Mutations in a minibinder against a YpeB-like protein

Target, a peptidase YpeB-like protein from Arenicella (possibly a single domain of it): MKHLNTLAAASSLLVATLAPIHSAQAAEVSSAGQAISICKEKAQIAHPDYKMSKSTKIREKRGVYNITLKVITEAENIKAYCKVTKDGEVSYAKA

Starting binder, 70 residues: SEDEITEATRDYYYDKAFDEIIKILGPSPEVEIMANAVIDKALAKAKTRKEFEKLFDEELEKLKKKLKNS

Predicted structure:
Amino acid sequence: MKHLNTLAAASSLLVATLAPIHSAQAAEVSSAGQAISICKEKAQIAHPDYKMSKSTKIREKRGVYNITLKVITEAENIKAYCKVTKDGEVSYAKA
Amino acid sequence: SEDEITEATRDYYYDKAFDEIIKILGPSPEVEIMANAVIDKALAKAKTRKEFEKLFDEELEKLKKKLKNS
């Protein structure tokens, strides 16, 4: 019973709106706009002092969106790389 | 160097394009997509910073005219 719930519950009781519904329903990512929105959500989670971000480079290759973000926080501007696959898999890393 | 198109050059003109396009479209992922398109089109043709700056102005004005006529 609980291992499916464990995936959702471990970090996400506070963020129940975050991943499960979007992942389950928006498995396909079919536009740069969708990929950008996903990447900005990851940036908000990753940076508690997040203020905004801009997608300063956008590339699509073989079903993967590669997005460079300029993340503006209270402390500093941060460069980050975000990959979004058409299956909805996301990786996010500070440059 | 003085004619080089650096990352700082790209960042400066990206922000300029972003600011002008968002005034027309409002907040939207399309703003960033179009700002990147202006940069990419200018970079594709330019060999020097001066060429890039000229091509950037041309591409941005063409886009702005299209957006205001839509």

The site combined a helical patch of the target, including Ile36 and Lys40, with strands bearing Met52 to Arg59, Lys70 and Lys79. It was rich in positive charge, and the binder met it with two helices. All structures and outcomes here were computed from models of the interface, not measured. Each variant was made from the template, the best binder so far, and compared with it.

The first variant combined Arg10→Lys and Phe18→Met in the binder's first helix. Arg10 had hydrogen-bonded to the backbone of target Thr56 and lain against Lys57, while Phe18 had rested on target Lys54. The pair was predicted to be very harmful, and no reliable binding pose emerged. Lysine's shorter reach or the loss of the aromatic ring could have been responsible.

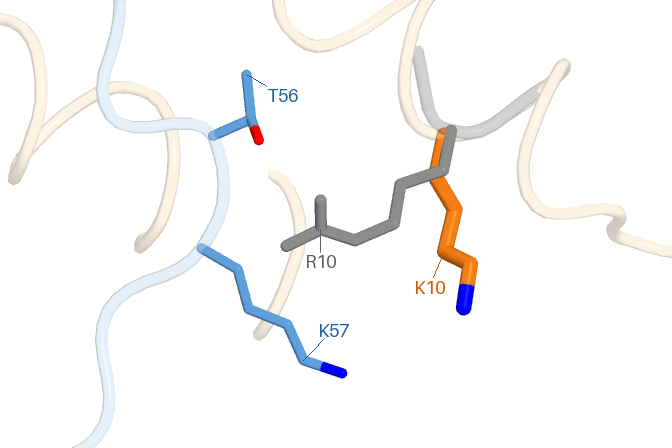
Arg10→Lys overlaid on the earlier pose near target Thr56 and Lys57, with the old side chain gray, the new one orange and target residues blue. These views use one predicted model apiece and draw its polar contacts as dashes; the text goes by what most predictions agree on, which may be fewer bonds.

Asn36→Gln lengthened a side chain in the second helix that had hydrogen-bonded to the backbone of target Ser55 and Lys57 and touched Lys57 and Ile58. The prediction was strongly harmful, with no dependable placement of the binder. One extra methylene probably carried the amide past its backbone partners.

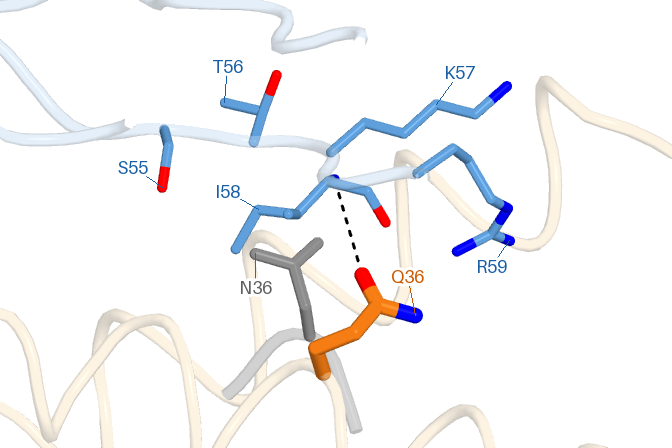
Asn36→Gln beside target Ser55 to Arg59.

Phe18→Trp and Glu32→Trp were tried together. Phe18 had leaned on target Lys54, and Glu32 had formed a salt bridge with target Lys40, touched Lys54 and hydrogen-bonded to both the side chain and backbone of Ser55. This variant was predicted to be very harmful and left the pose uncertain. Tryptophan could not have reproduced the carboxylate's bonds, though this variant alone could not separate the two mutations.

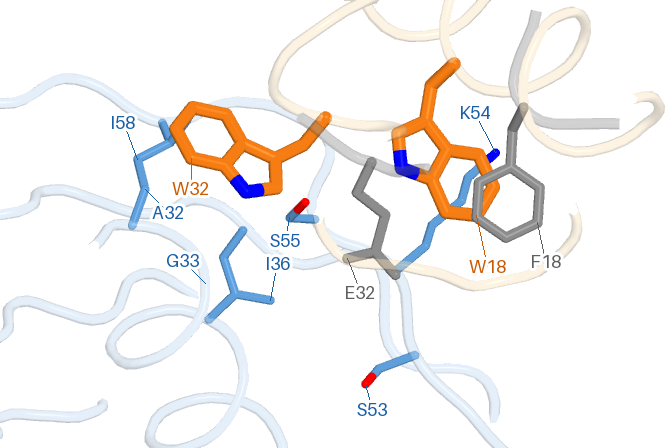
Glu32→Trp and Phe18→Trp with target Ile36, Lys54 and Ser55.

Glu32→Leu with Asn36→Glu changed both of the binder residues that bonded to target Ser55 from the second helix. Severe harm was predicted, and the complex could not be modelled with confidence. Leucine has no polar group and glutamate cannot donate a hydrogen bond, so both attachments to the strand may have been lost.

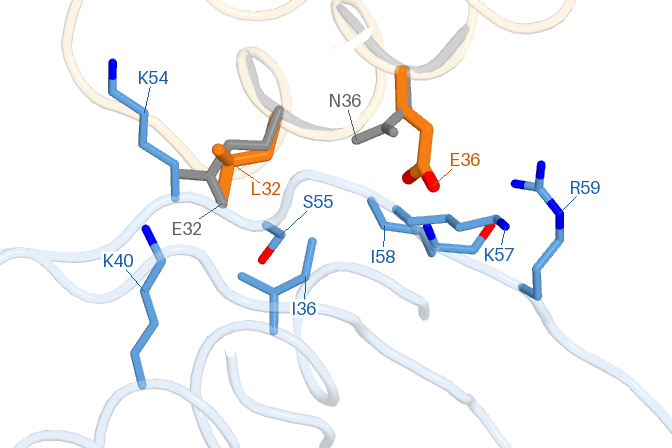
Glu32→Leu and Asn36→Glu overlaid on the earlier pose near target Lys40, Ser55 and Lys57.

Asp15→Ala and Glu32→Tyr replaced two acids, the first paired with target Lys54 and Lys70 and the second with target Lys40. Together they were predicted to be very harmful, again without a trustworthy pose. Removing two negative charges from a lysine-rich interface was a plausible cause.

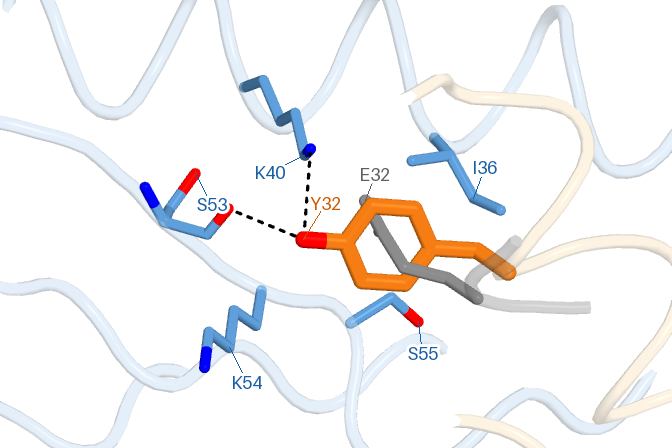
Glu32→Tyr near target Lys40, Lys54 and Ser55.

Phe18→Trp was then made alone, at the ring that lay on target Lys54. It was predicted to be helpful and became the template. The tryptophan kept that contact and also reached target Met52, probably because its larger ring covered more nonpolar surface. This pointed to Glu32→Trp as the problem in the earlier double-tryptophan variant.

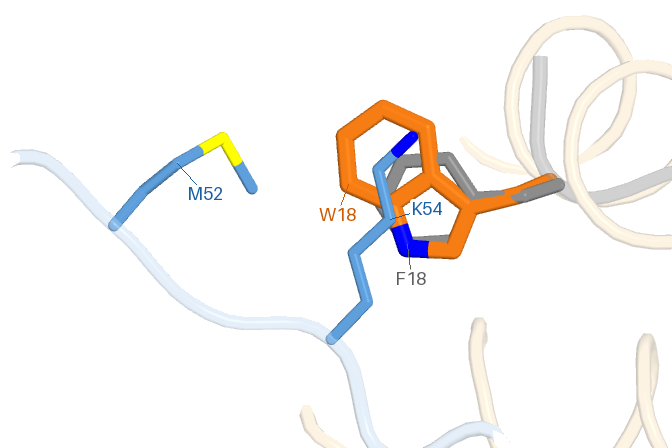
Phe18→Trp with target Met52 and Lys54.

Glu32→Asp shortened the acid that engaged target Lys40, Lys54 and Ser55. The models found it helpful, and it joined Trp18 in the template. Aspartate retained the salt bridge and both hydrogen bonds to Ser55, while giving up contact with Lys54. No new contact explained the gain, although a less flexible side chain may have held the same bonds at lower cost.

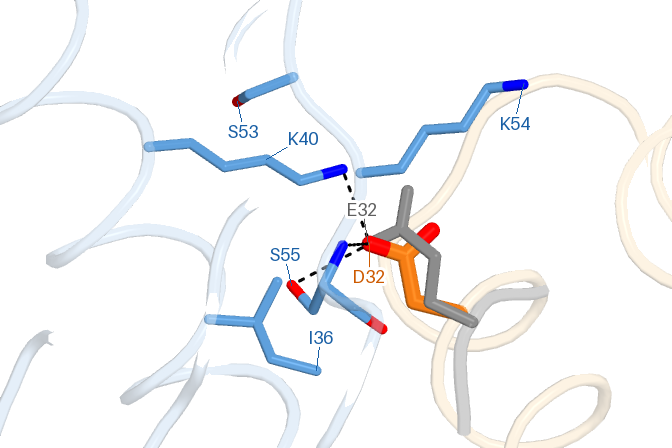
Glu32→Asp with target Lys40, Lys54 and Ser55.

Tyr14→Glu and Trp18→Asn exchanged two aromatic residues for polar ones. Tyr14 had lain along target Lys54, Ser55 and Thr56 and bonded to the Ser55 backbone, and Trp18 had covered target Met52 and Lys54. The variant was predicted to be highly harmful and had no well-defined pose. Even this charged surface seemed to need broad rings against it.

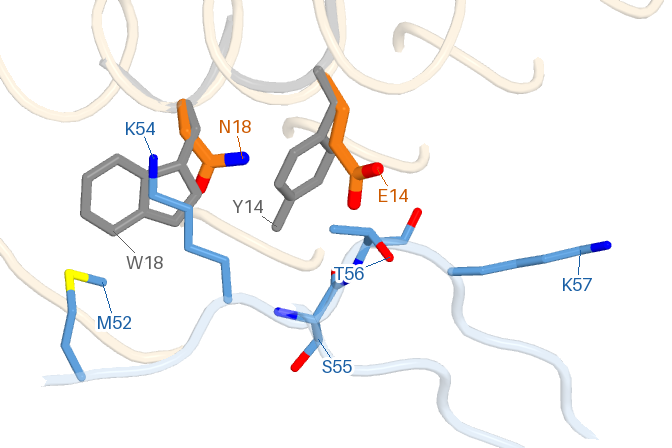
Tyr14→Glu and Trp18→Asn overlaid on the earlier pose near target Met52 and Lys54 to Lys57.

Pro29→Asn altered a second-helix residue that sat against target Gly33 and Ile36. The predicted effect was harmful. The binder shifted, and the asparagine hydrogen-bonded to target Lys40, Tyr50 and the Ser53 backbone. Binder Glu7 traded target Lys79 for Arg59, and binder Tyr14 lost its backbone bond. The new polar contacts apparently did not make up for the original seating on the target's helix.

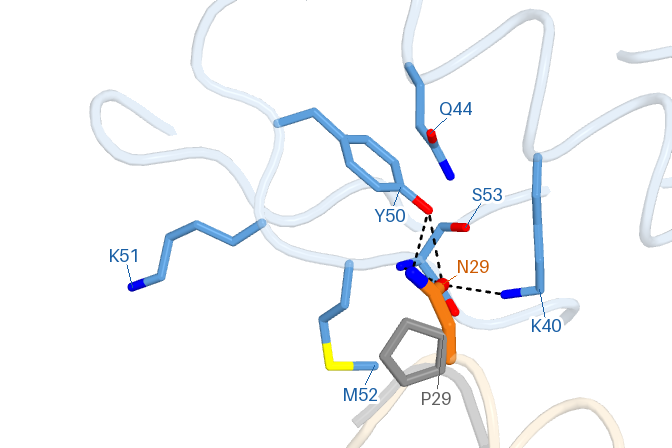
Pro29→Asn near target Lys40, Tyr50, Met52 and Ser53, with the old binder overlaid on the new pose.

Asn36→Asp kept the size of the residue that bonded to the target's strand backbone but made it an acid. It was predicted to be very harmful, with no convincing pose. Aspartate lacks the amide hydrogens that can bond to a backbone carbonyl. Taken with the glutamine result, this suggested that both length and chemistry mattered here.

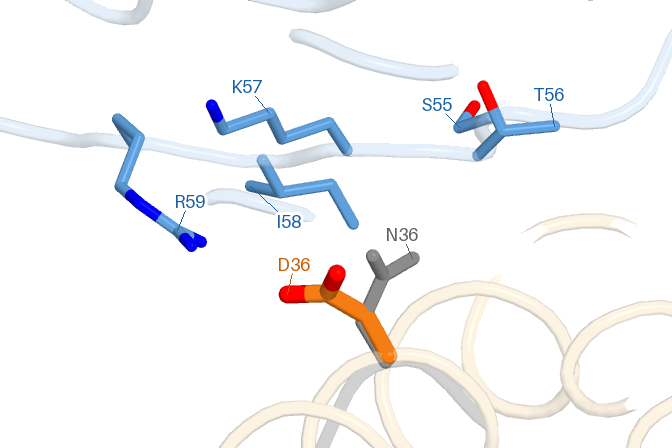
Asn36→Asp overlaid on the earlier pose beside target Ser55 to Arg59.

Asp32→Lys reversed the charge facing target Lys40 and Ser55. A strongly harmful effect was predicted, and the binder could not be placed reliably. Lysine would likely have repelled Lys40 and could not have accepted hydrogen bonds from Ser55.

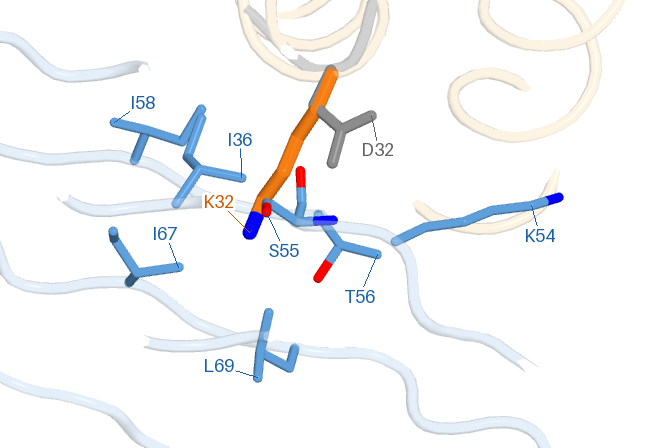
Asp32→Lys overlaid on the earlier pose near target Ile36, Lys54 and Ser55.

Glu4→Val came with Tyr14→Phe. Glu4, in the binder's opening loop, had made no consistent contact, whereas Tyr14 had lain along target Lys54 to Thr56 and bonded to the Ser55 backbone. The pair was predicted to be helpful, and both mutations entered the template. Phe14 kept the packing without the hydrogen bond, and Val4 stayed off the target. Elsewhere, binder Glu2 gained salt bridges with target Lys57 and Arg59, and binder Arg10 settled against Lys57. The hydroxyl thus appeared dispensable, but neither mutation could be credited alone.

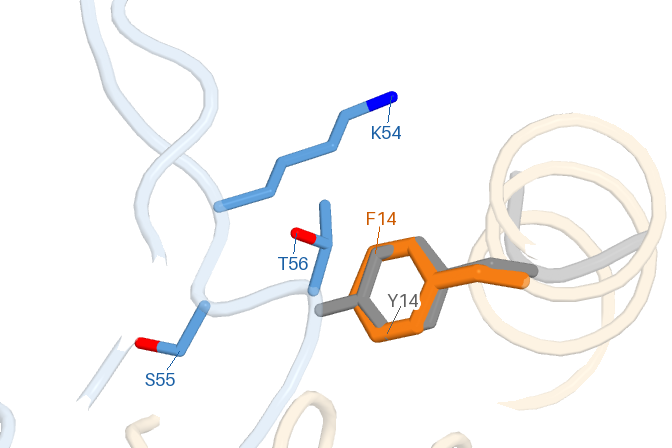
Tyr14→Phe with target Lys54, Ser55 and Thr56.

Glu2→Pro and Asp32→Gly removed the acid paired with target Lys57 and Arg59 and the one bonded to target Lys40 and Ser55. The outcome was predicted to be very harmful, and no credible pose remained. Lost charge pairing probably contributed, and glycine may also have loosened the second helix.

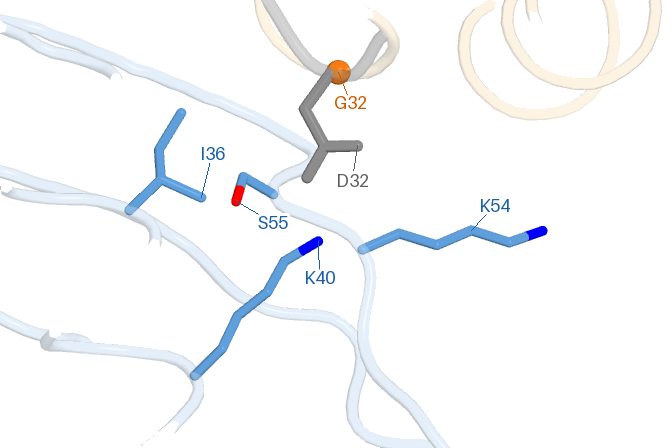
Asp32→Gly overlaid on the earlier pose near target Lys40 and Ser55.

Ala8→Glu and Thr9→Glu changed two first-helix residues with no lasting target contact. They were predicted to be harmless but no improvement, so the template stood. Neither glutamate found a partner, suggesting that negative charge did little unless it lay within reach of a basic residue.

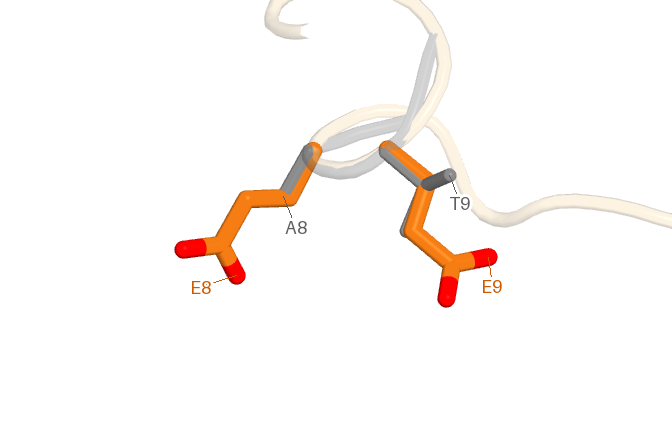
Ala8→Glu and Thr9→Glu, with no target residue near enough to draw.

Asp19→Gln was paired with Asn36→Leu. Asp19 had only grazed target Lys54, while Asn36 in this template bonded to the backbone of target Ser55 and touched Lys57 and Ile58. The models rated the variant very harmful. Gln19 made no regular contact, and Leu36 lay against target Thr56, Lys57 and Ile58 without a hydrogen bond. Binder Glu2 lost both salt bridges, and binder Arg10 came away from Lys57. Given the other results at position 36, leucine was the likelier cause, though it was not tested alone.

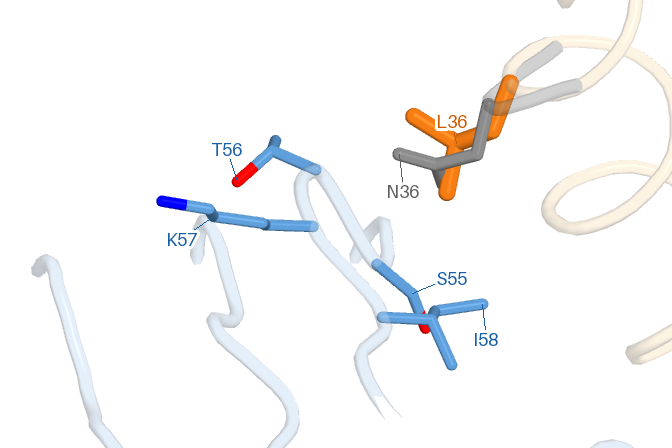
Asn36→Leu with target Ser55 to Ile58.

Glu7→Asp shortened the acid paired with target Lys79. It was predicted to be harmless, ranking about level with the template, and was not kept. The salt bridge survived, and binder Asn36 regained a bond to the backbone of target Lys57. The flexible Lys79 side chain could presumably accommodate either length.

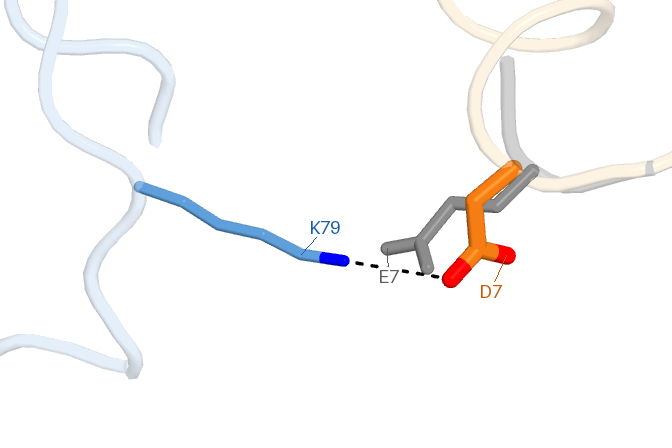
Glu7→Asp with target Lys79.

Asp15→Trp put a large ring in place of the acid that bridged target Lys54 and Lys70. This was predicted to be very harmful and gave no reliable pose. The lost salt bridges were a likely reason, perhaps compounded by crowding.

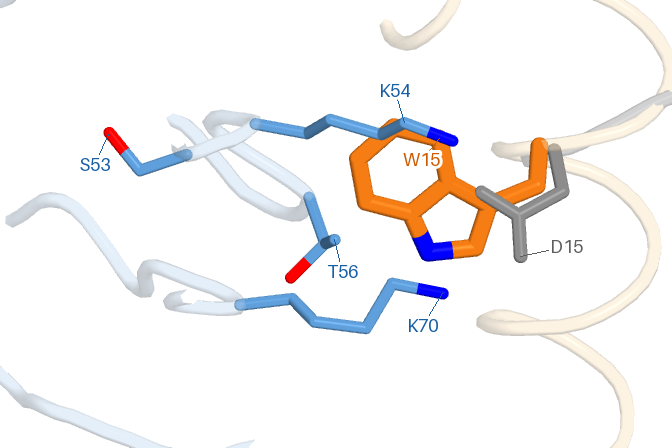
Asp15→Trp overlaid on the earlier pose near target Lys54 and Lys70.

The best design carried Glu4→Val, Tyr14→Phe, Phe18→Trp and Glu32→Asp. It was predicted to be far better than the starting binder, with a confidently modelled interface.

Final binder: SEDVITEATRDYYFDKAWDEIIKILGPSPEVDIMANAVIDKALAKAKTRKEFEKLFDEELEKLKKKLKNS

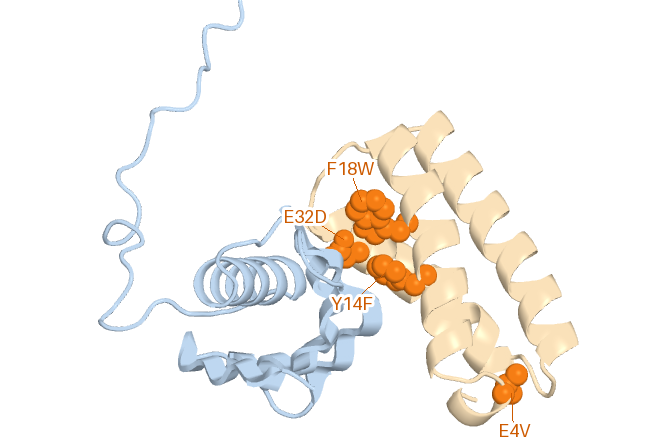
The final complex, with the target pale blue, the binder pale orange and the side chains that differ from the start as orange spheres.

The predictions favored a binder that gripped the target's strand around Ser55 with short polar side chains. These were asparagine at binder position 36, where every replacement tried fared badly, and an acid at 32, preferably aspartate, that also paired with target Lys40. They favored aromatic rings alongside, with phenylalanine or tyrosine at 14 and tryptophan at 18 over target Met52 and Lys54. Aspartate at 15 suited target Lys54 and Lys70, and either acid at 7 served target Lys79. Binder Glu2, Arg10, Ile33 and Asp40 also made contacts in the final model, but none was tested alone.

The models argued against removing or reversing paired negative charges, replacing both rings with polar residues, and exchanging binder Pro29, which rested on target Ile36, for asparagine. Extra acids away from the interface brought no predicted benefit.